Mutations in a minibinder against a bacterial PPC domain-containing protein

The target was a bacterial PPC domain-containing protein, possibly represented here by a single domain. Its binding site spanned strands, loops and a helix, and mixed hydrophobic patches with charged side chains.

Target sequence: MKSKKFGDKIVVRIDKGEDVLSILKKVCEDNSIRAGTVQGIGALSKAEIGLIDLKTKQYKTRKLEGIYEVTSLLGNITIMNDEVRLHIHITLSDDDCNTMGGHLFMGEVGVTCEVIITEMDADIGRKLDAELGVNLLDF

Starting minibinder sequence: SRQELARLKADLSGARGYYAKNERELAAAQEALRTGKSKSDRVEARARIFRLKEFLEDVGQLVAELERMVAQLERELAQ

Modelled complex:
Amino acid sequence: MKSKKFGDKIVVRIDKGEDVLSILKKVCEDNSIRAGTVQGIGALSKAEIGLIDLKTKQYKTRKLEGIYEVTSLLGNITIMNDEVRLHIHITLSDDDCNTMGGHLFMGEVGVTCEVIITEMDADIGRKLDAELGVNLLDF
Amino acid sequence: SRQELARLKADLSGARGYYAKNERELAAAQEALRTGKSKSDRVEARARIFRLKEFLEDVGQLVAELERMVAQLERELAQ
């Protein structure tokens, strides 16, 4: 991977064979980012995406293999338990331009993934809502 | 109410089961990392371990909070 900071933005190139979430967490840690936004495009060769089931409060996930275009990668950066937490949703398209999307659990880059992180000068956390079973933005 | 208590207990049971499932998945991902032969298999295993550790922290906090809520409501209903 390669990254460079330009003002409040960090340009990140994630290379073939690297995991999107692992790289972005490392970039956030290396640059002491505590809050911000993430946006990107690229291509994945493996992915796991999903959605929460509100009845069970569990994620249902799907594993994908093969080349998929990342038509959108959007998320936010917060601090929870003194660690960077990335919350990212992704939209992928196959070779017929059919689209699918969800919460990103894992994404291995197949060609390249181009991400911009925008740092916010803020403390934004997460707080458990036990009724929903999720950690809500806390600010 | 007794109905609210029953709902909380069902949520707690579900959260405990989800915690146990993710513990098993973490162990499986750790095994996959140890036995992974390709770089891609090891990258996938490391990513899953990272995510499962985050999940276990989150679900553990949910279990603990539901346990506190059940205990509190049981005390209130016993008065």

The 79-residue binder contacted the site mainly through helix 2 (interface positions 40 to 65), while helix 1 met target K57, Q58 and Y59. All complexes were modeled, and the binding outcomes were predicted from them rather than measured. Each trial added two mutations to the best design so far, called the baseline.

Trial 1, with E to F at position 54 and E to I at position 65, gave a far weaker predicted binder than the baseline. On helix 2, binder E54 had formed a salt bridge with target K25 and rested against target R85, while binder E65 lay against target L128. The variant could not be placed reliably, so its contacts were unknown. A phenylalanine may have been poorly suited to those basic neighbors.

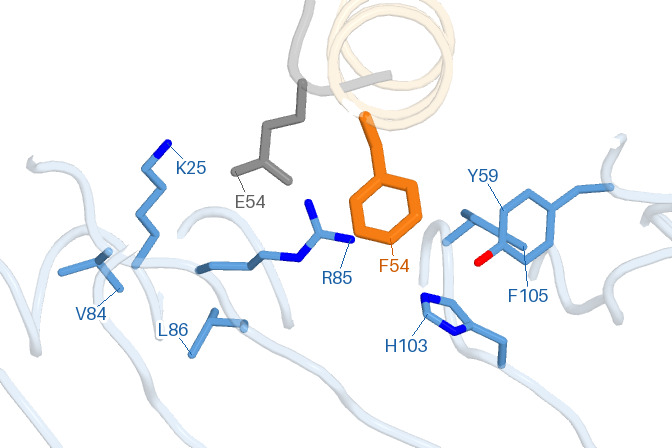
E to F at position 54, with the old side chain gray, the new one orange, and target residues including K25 and R85 blue. The close-ups each come from a single predicted structure, whose polar contacts are dashed; the discussion ignores those that don't recur across predictions.

In trial 2, D to Y at position 11 and F to M at position 50 improved predicted affinity. On helix 1, the tyrosine replaced a salt bridge to target K57 with packing against target K57 and A130 and a hydrogen bond to the latter's backbone. On helix 2, the flexible methionine kept contact with target L21 and exchanged target K25 for S22. Binder R7 also gained a salt bridge to target E131, although binder E4 now lay near that like charge. Either mutation could have helped, and both were carried forward.

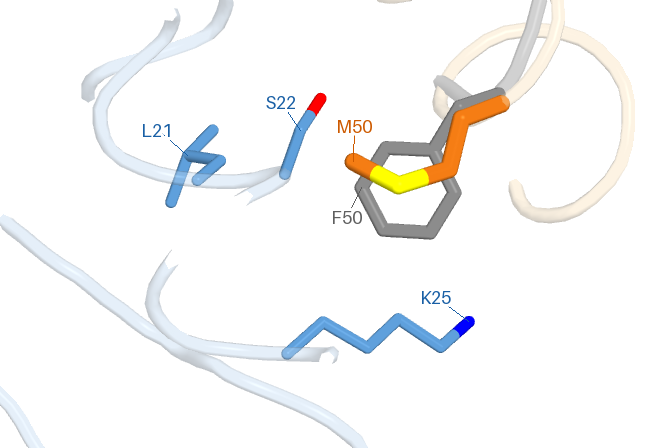
F to M at position 50, with target L21, S22 and K25.

The trial 3 variant, F to R at position 55 and Q to N at position 61, was predicted to bind better than the baseline. The arginine retained the phenylalanine's packing against target Y59 and also reached target F105, plausibly because its flat, cationic group suits aromatic rings. Binder position 61 only grazed target M80, N81 and L128 before and after. Both helix 2 mutations joined the baseline.

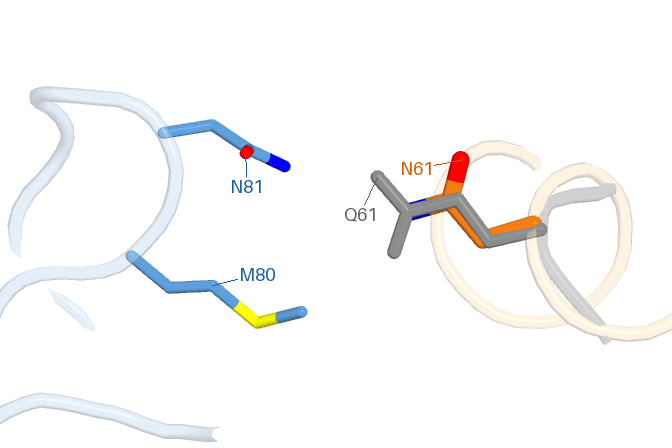
Q to N at position 61, with target M80 and N81.

When it came to trial 4, L to Y at position 8 and M to P at position 50, predicted binding got worse. Binder Y8 packed against and hydrogen-bonded to target E131, which the leucine had hardly reached. However, the proline gave up target L21 and S22, and binder Y11 and Y18 lost their hydrogen bonds to the target backbone. Proline lacks the amide hydrogen that a helix relies on and may have distorted helix 2.

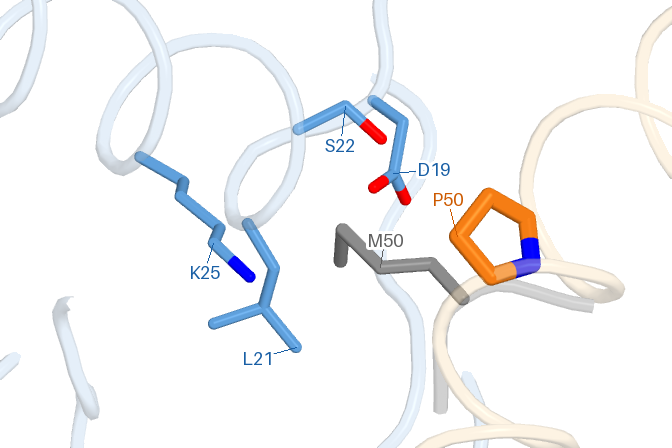
M to P at position 50, with target D19, L21, S22 and K25.

When trial 5 introduced R to A at position 7 and E to Q at position 57, predicted binding held about steady, and the baseline was kept. The alanine lost the salt bridge to target E131. The glutamine lost a hydrogen bond to target N81 and reduced a salt bridge with target R85 to a hydrogen bond, but it also removed a negative charge near target E83. That relief may have offset the losses.

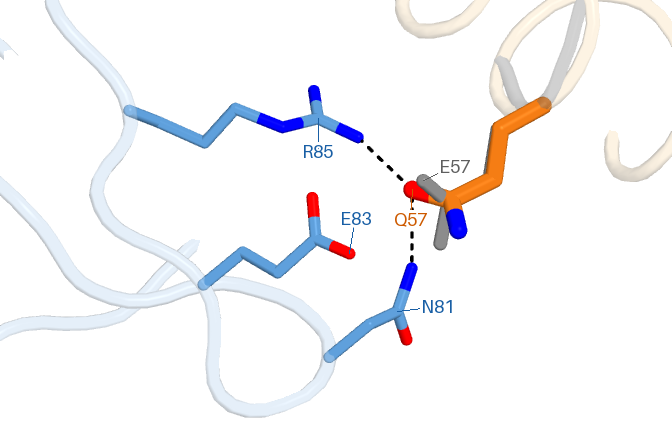
E to Q at position 57, with target N81, E83 and R85.

For trial 6, R to D at position 48 and E to P at position 54, the computed outcome was negative for binding. Binder R48 had paired with target E48, which now faced a like charge. The proline lost the salt bridge to target K25 and most contact with target R85. Repulsion and helix strain probably outweighed a new salt bridge between binder E44 and target K63.

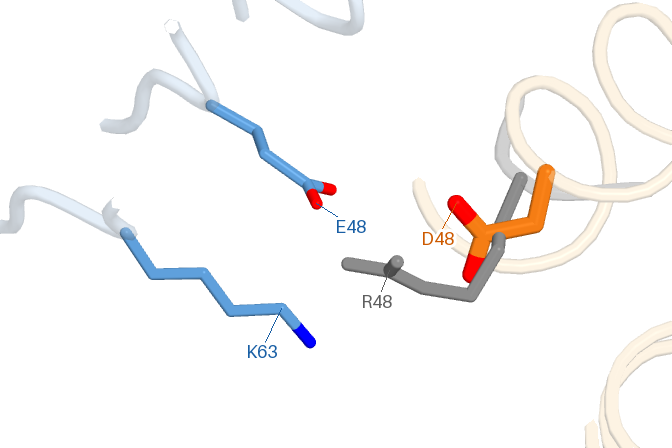
R to D at position 48, with target E48 and K63.

Trial 7, with Y to R at position 11 and G to Q at position 14, produced a weaker predicted binder. The arginine kept the hydrogen bond to the backbone of target A130 but lost the tyrosine's packing against target K57 and A130. Binder position 14 stayed in marginal contact with target Q58, leaving the missing ring as the likelier cause.

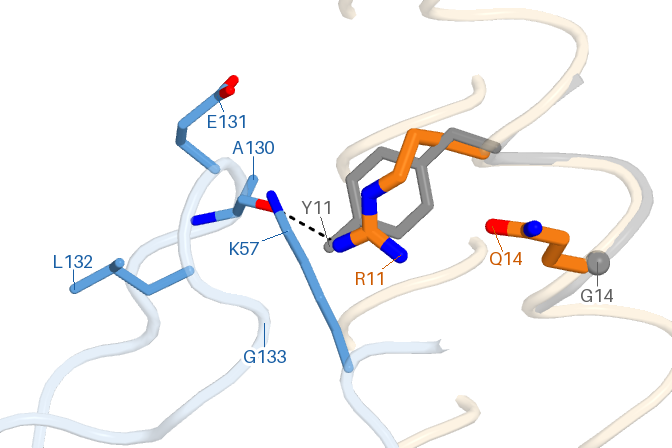
Y to R at position 11 and G to Q at position 14, with target K57, A130 and E131.

In trial 8, Y to V at position 18 and A to I at position 47 greatly weakened predicted affinity. On helix 1, the valine still touched target Q58 but had no hydroxyl to bond to the backbone of target Y59. The isoleucine kept target D19 and lost target M106. Nearby, binder S40 lost its hydrogen bonds and binder E44 its packing, suggesting that the branched side chain crowded this part of helix 2.

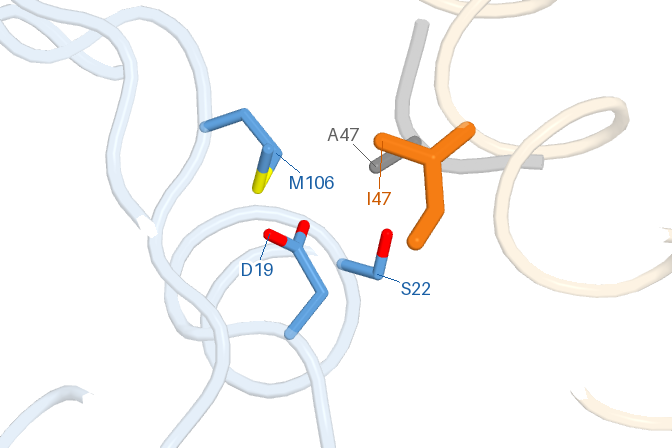
A to I at position 47, with target D19, S22 and M106.

The trial 9 variant, A to T at position 15 and R to A at position 51, was a better predicted binder and became the baseline. Binder R51 had packed against target L21 and F105 and hydrogen-bonded to target H103, whereas the alanine merely brushed target F105. Binder position 15 had no stable target contact in either form. The contacts did not explain the gain.

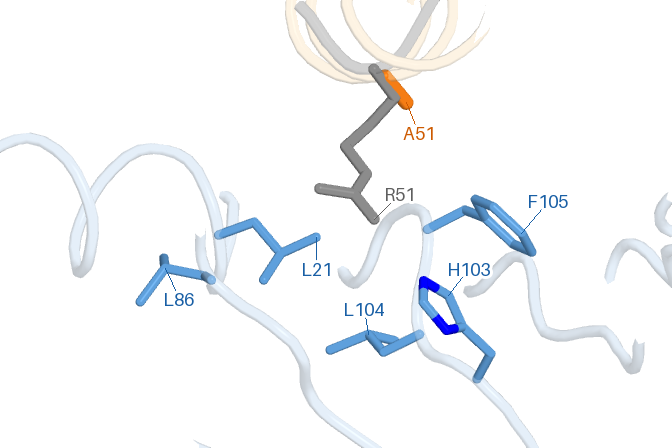
R to A at position 51, with target L21, H103 and F105.

As for trial 10, R to H at position 7 and L to Y at position 62, modeled binding got worse. The histidine lost the salt bridge to target E131. Binder Y62 kept the leucine's contacts with target L128 and A130, added target K57 and G133, and bonded to the backbone of target A130. Binder Y11 lost its own hold on target K57 and that backbone, so the tyrosines appeared to compete.

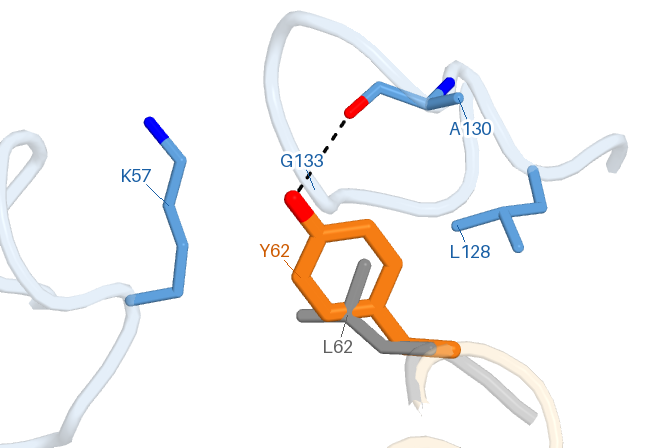
L to Y at position 62, with target K57, L128, A130 and G133.

When trial 11 introduced Y to R at position 11 and E to K at position 57, predicted binding declined. The arginine bonded to the backbone of target A130 and E131 but no longer lay against target K57. The lysine left target N81 and R85 to pair with target E83. The new polar contacts apparently did not repay those lost.

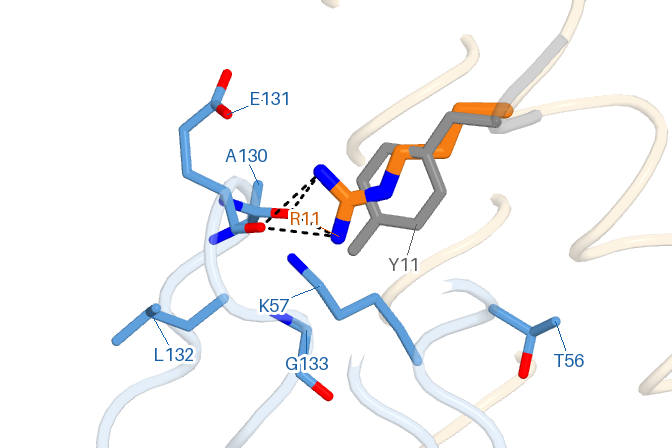
Y to R at position 11, with target K57, A130 and E131.

For trial 12, S to Q at position 40 and L to D at position 62, the computed outcome was strongly negative for binding. The glutamine kept a hydrogen bond to target E108 but traded target K46 for the backbone of target G17. The aspartate bonded to target N135 and lost target A130, and its charge beside hydrophobic target L128 was probably costly. Binder Y11 and Y18 also lost their bonds to the target backbone.

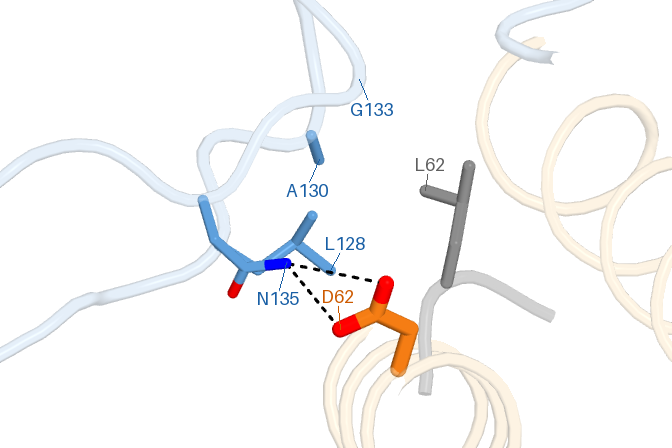
L to D at position 62, with target L128, A130 and N135.

Trial 13, with R to E at position 7 and R to F at position 55, yielded a weaker predicted binder. The phenylalanine packed against target Y59, whereas the arginine in this baseline only skimmed target T61 and F105. The glutamate lost the salt bridge to target E131, and binder A47 lost target M106. Because that bridge had been dispensable in trial 5, the cause remained uncertain.

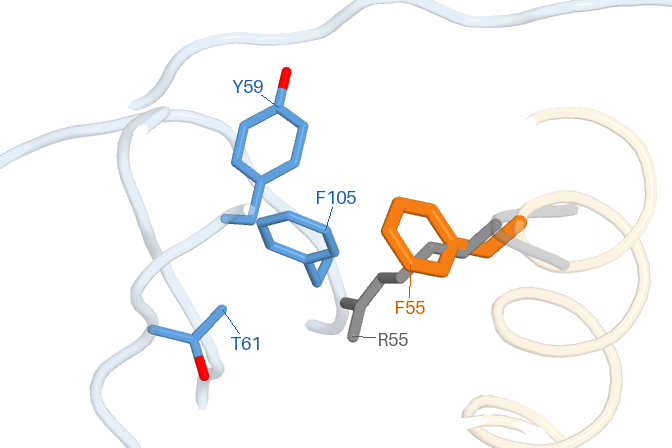
R to F at position 55, with target Y59, T61 and F105.

In trial 14, Y to E at position 11 and R to F at position 55 sharply weakened predicted affinity. The glutamate formed a salt bridge with target K57 but lost the bond to the backbone of target A130, and binder R7 parted from target E131. Binder F55 again met target Y59. As in trial 2, charge pairing at position 11 seemed less valuable than the tyrosine's contacts.

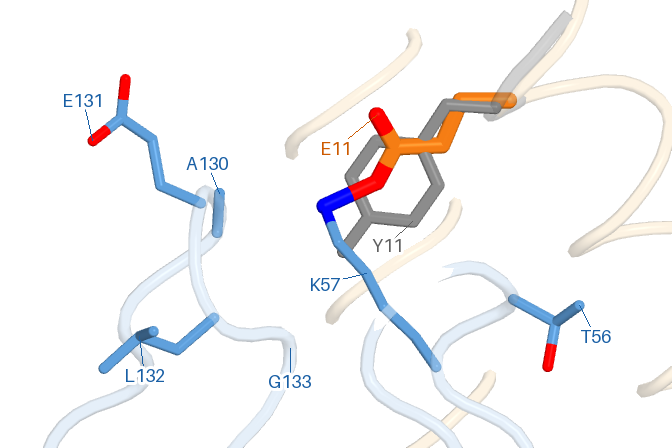
Y to E at position 11, with target K57, A130 and E131.

The trial 15 variant, E to R at position 44 and L to A at position 66, was predicted to bind far worse than the baseline. Binder E44 had paired with target K46 and rested against target M106. The arginine paired with target E108 instead, but put a probably repulsive charge beside target K46. The alanine lost a slight contact with target A130, and binder R7 and Y11 lost their polar links to that loop.

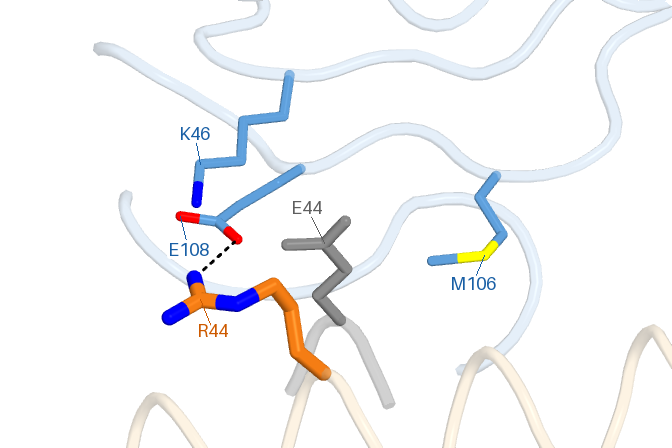
E to R at position 44, with target K46, M106 and E108.

When it came to trial 16, E to Q at position 57 and L to Q at position 66, predicted binding got worse. Binder Q57 scarcely reached the glutamate's partners, target N81 and R85. Binder Q66 lost the leucine's light contact with target A130, and binder Y11 lost its backbone bond there. Since glutamine at position 57 had been tolerated in trial 5, position 66 may have contributed, although the baselines differed.

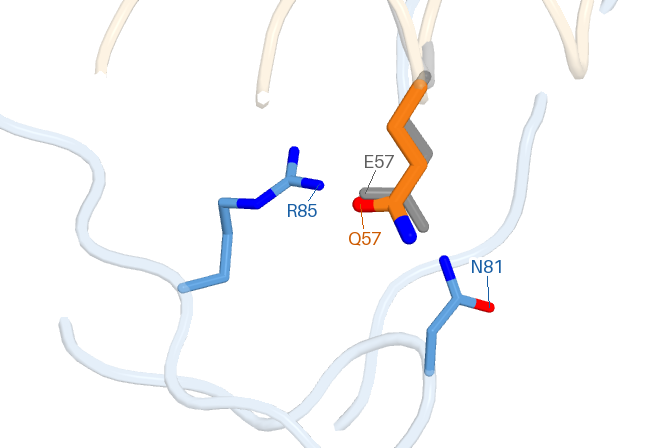
E to Q at position 57, with target N81 and R85.

The best design overall came from trial 9 and was predicted to bind far better than the start, with a confidently modeled interface. Its new residues were Y11, T15, M50, A51, R55 and N61.

Final sequence: SRQELARLKAYLSGTRGYYAKNERELAAAQEALRTGKSKSDRVEARARIMALKERLEDVGNLVAELERMVAQLERELAQ

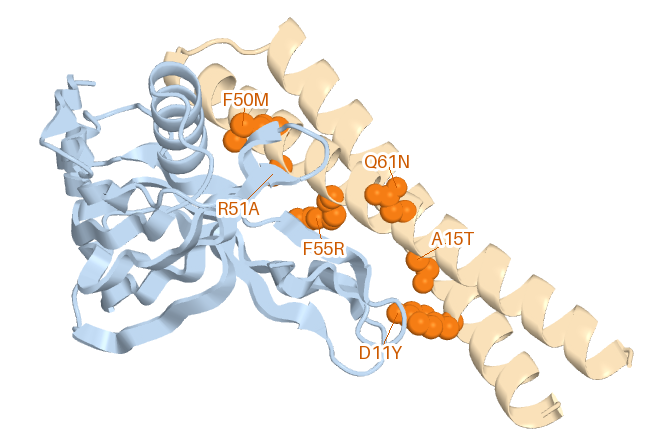
The final complex, with the target pale blue, the binder pale orange, and side chains that differ from the start as orange spheres.

Because mutations came in pairs, preferences at single positions remained inferences. On helix 1, the predictions favored tyrosines at binder positions 11 and 18, each combining packing with a hydrogen bond to the target backbone. On helix 2, they favored complementary charges: binder D41 and E44 at target K46, binder R48 at target E48, and binder E54, E57 and D58 around target R85, although positions 41 and 58 were never varied. They also favored a small hydrogen-bonding residue at binder position 40, alanine at 47 against target D19 and M106, methionine at 50 against target L21, and leucine at 62 against target L128 and A130. Binder A51 and R55 accompanied gains despite making little contact in the final model.

The predictions disfavored variants with proline in helix 2, reversed charges at binder positions 44, 48 or 57, hydrophobic replacements at 54 and 65 together, added bulk at 47 or 62, or a charge at 11 or 62. New contacts often failed to help when the binder's tyrosines lost their hold on the target backbone.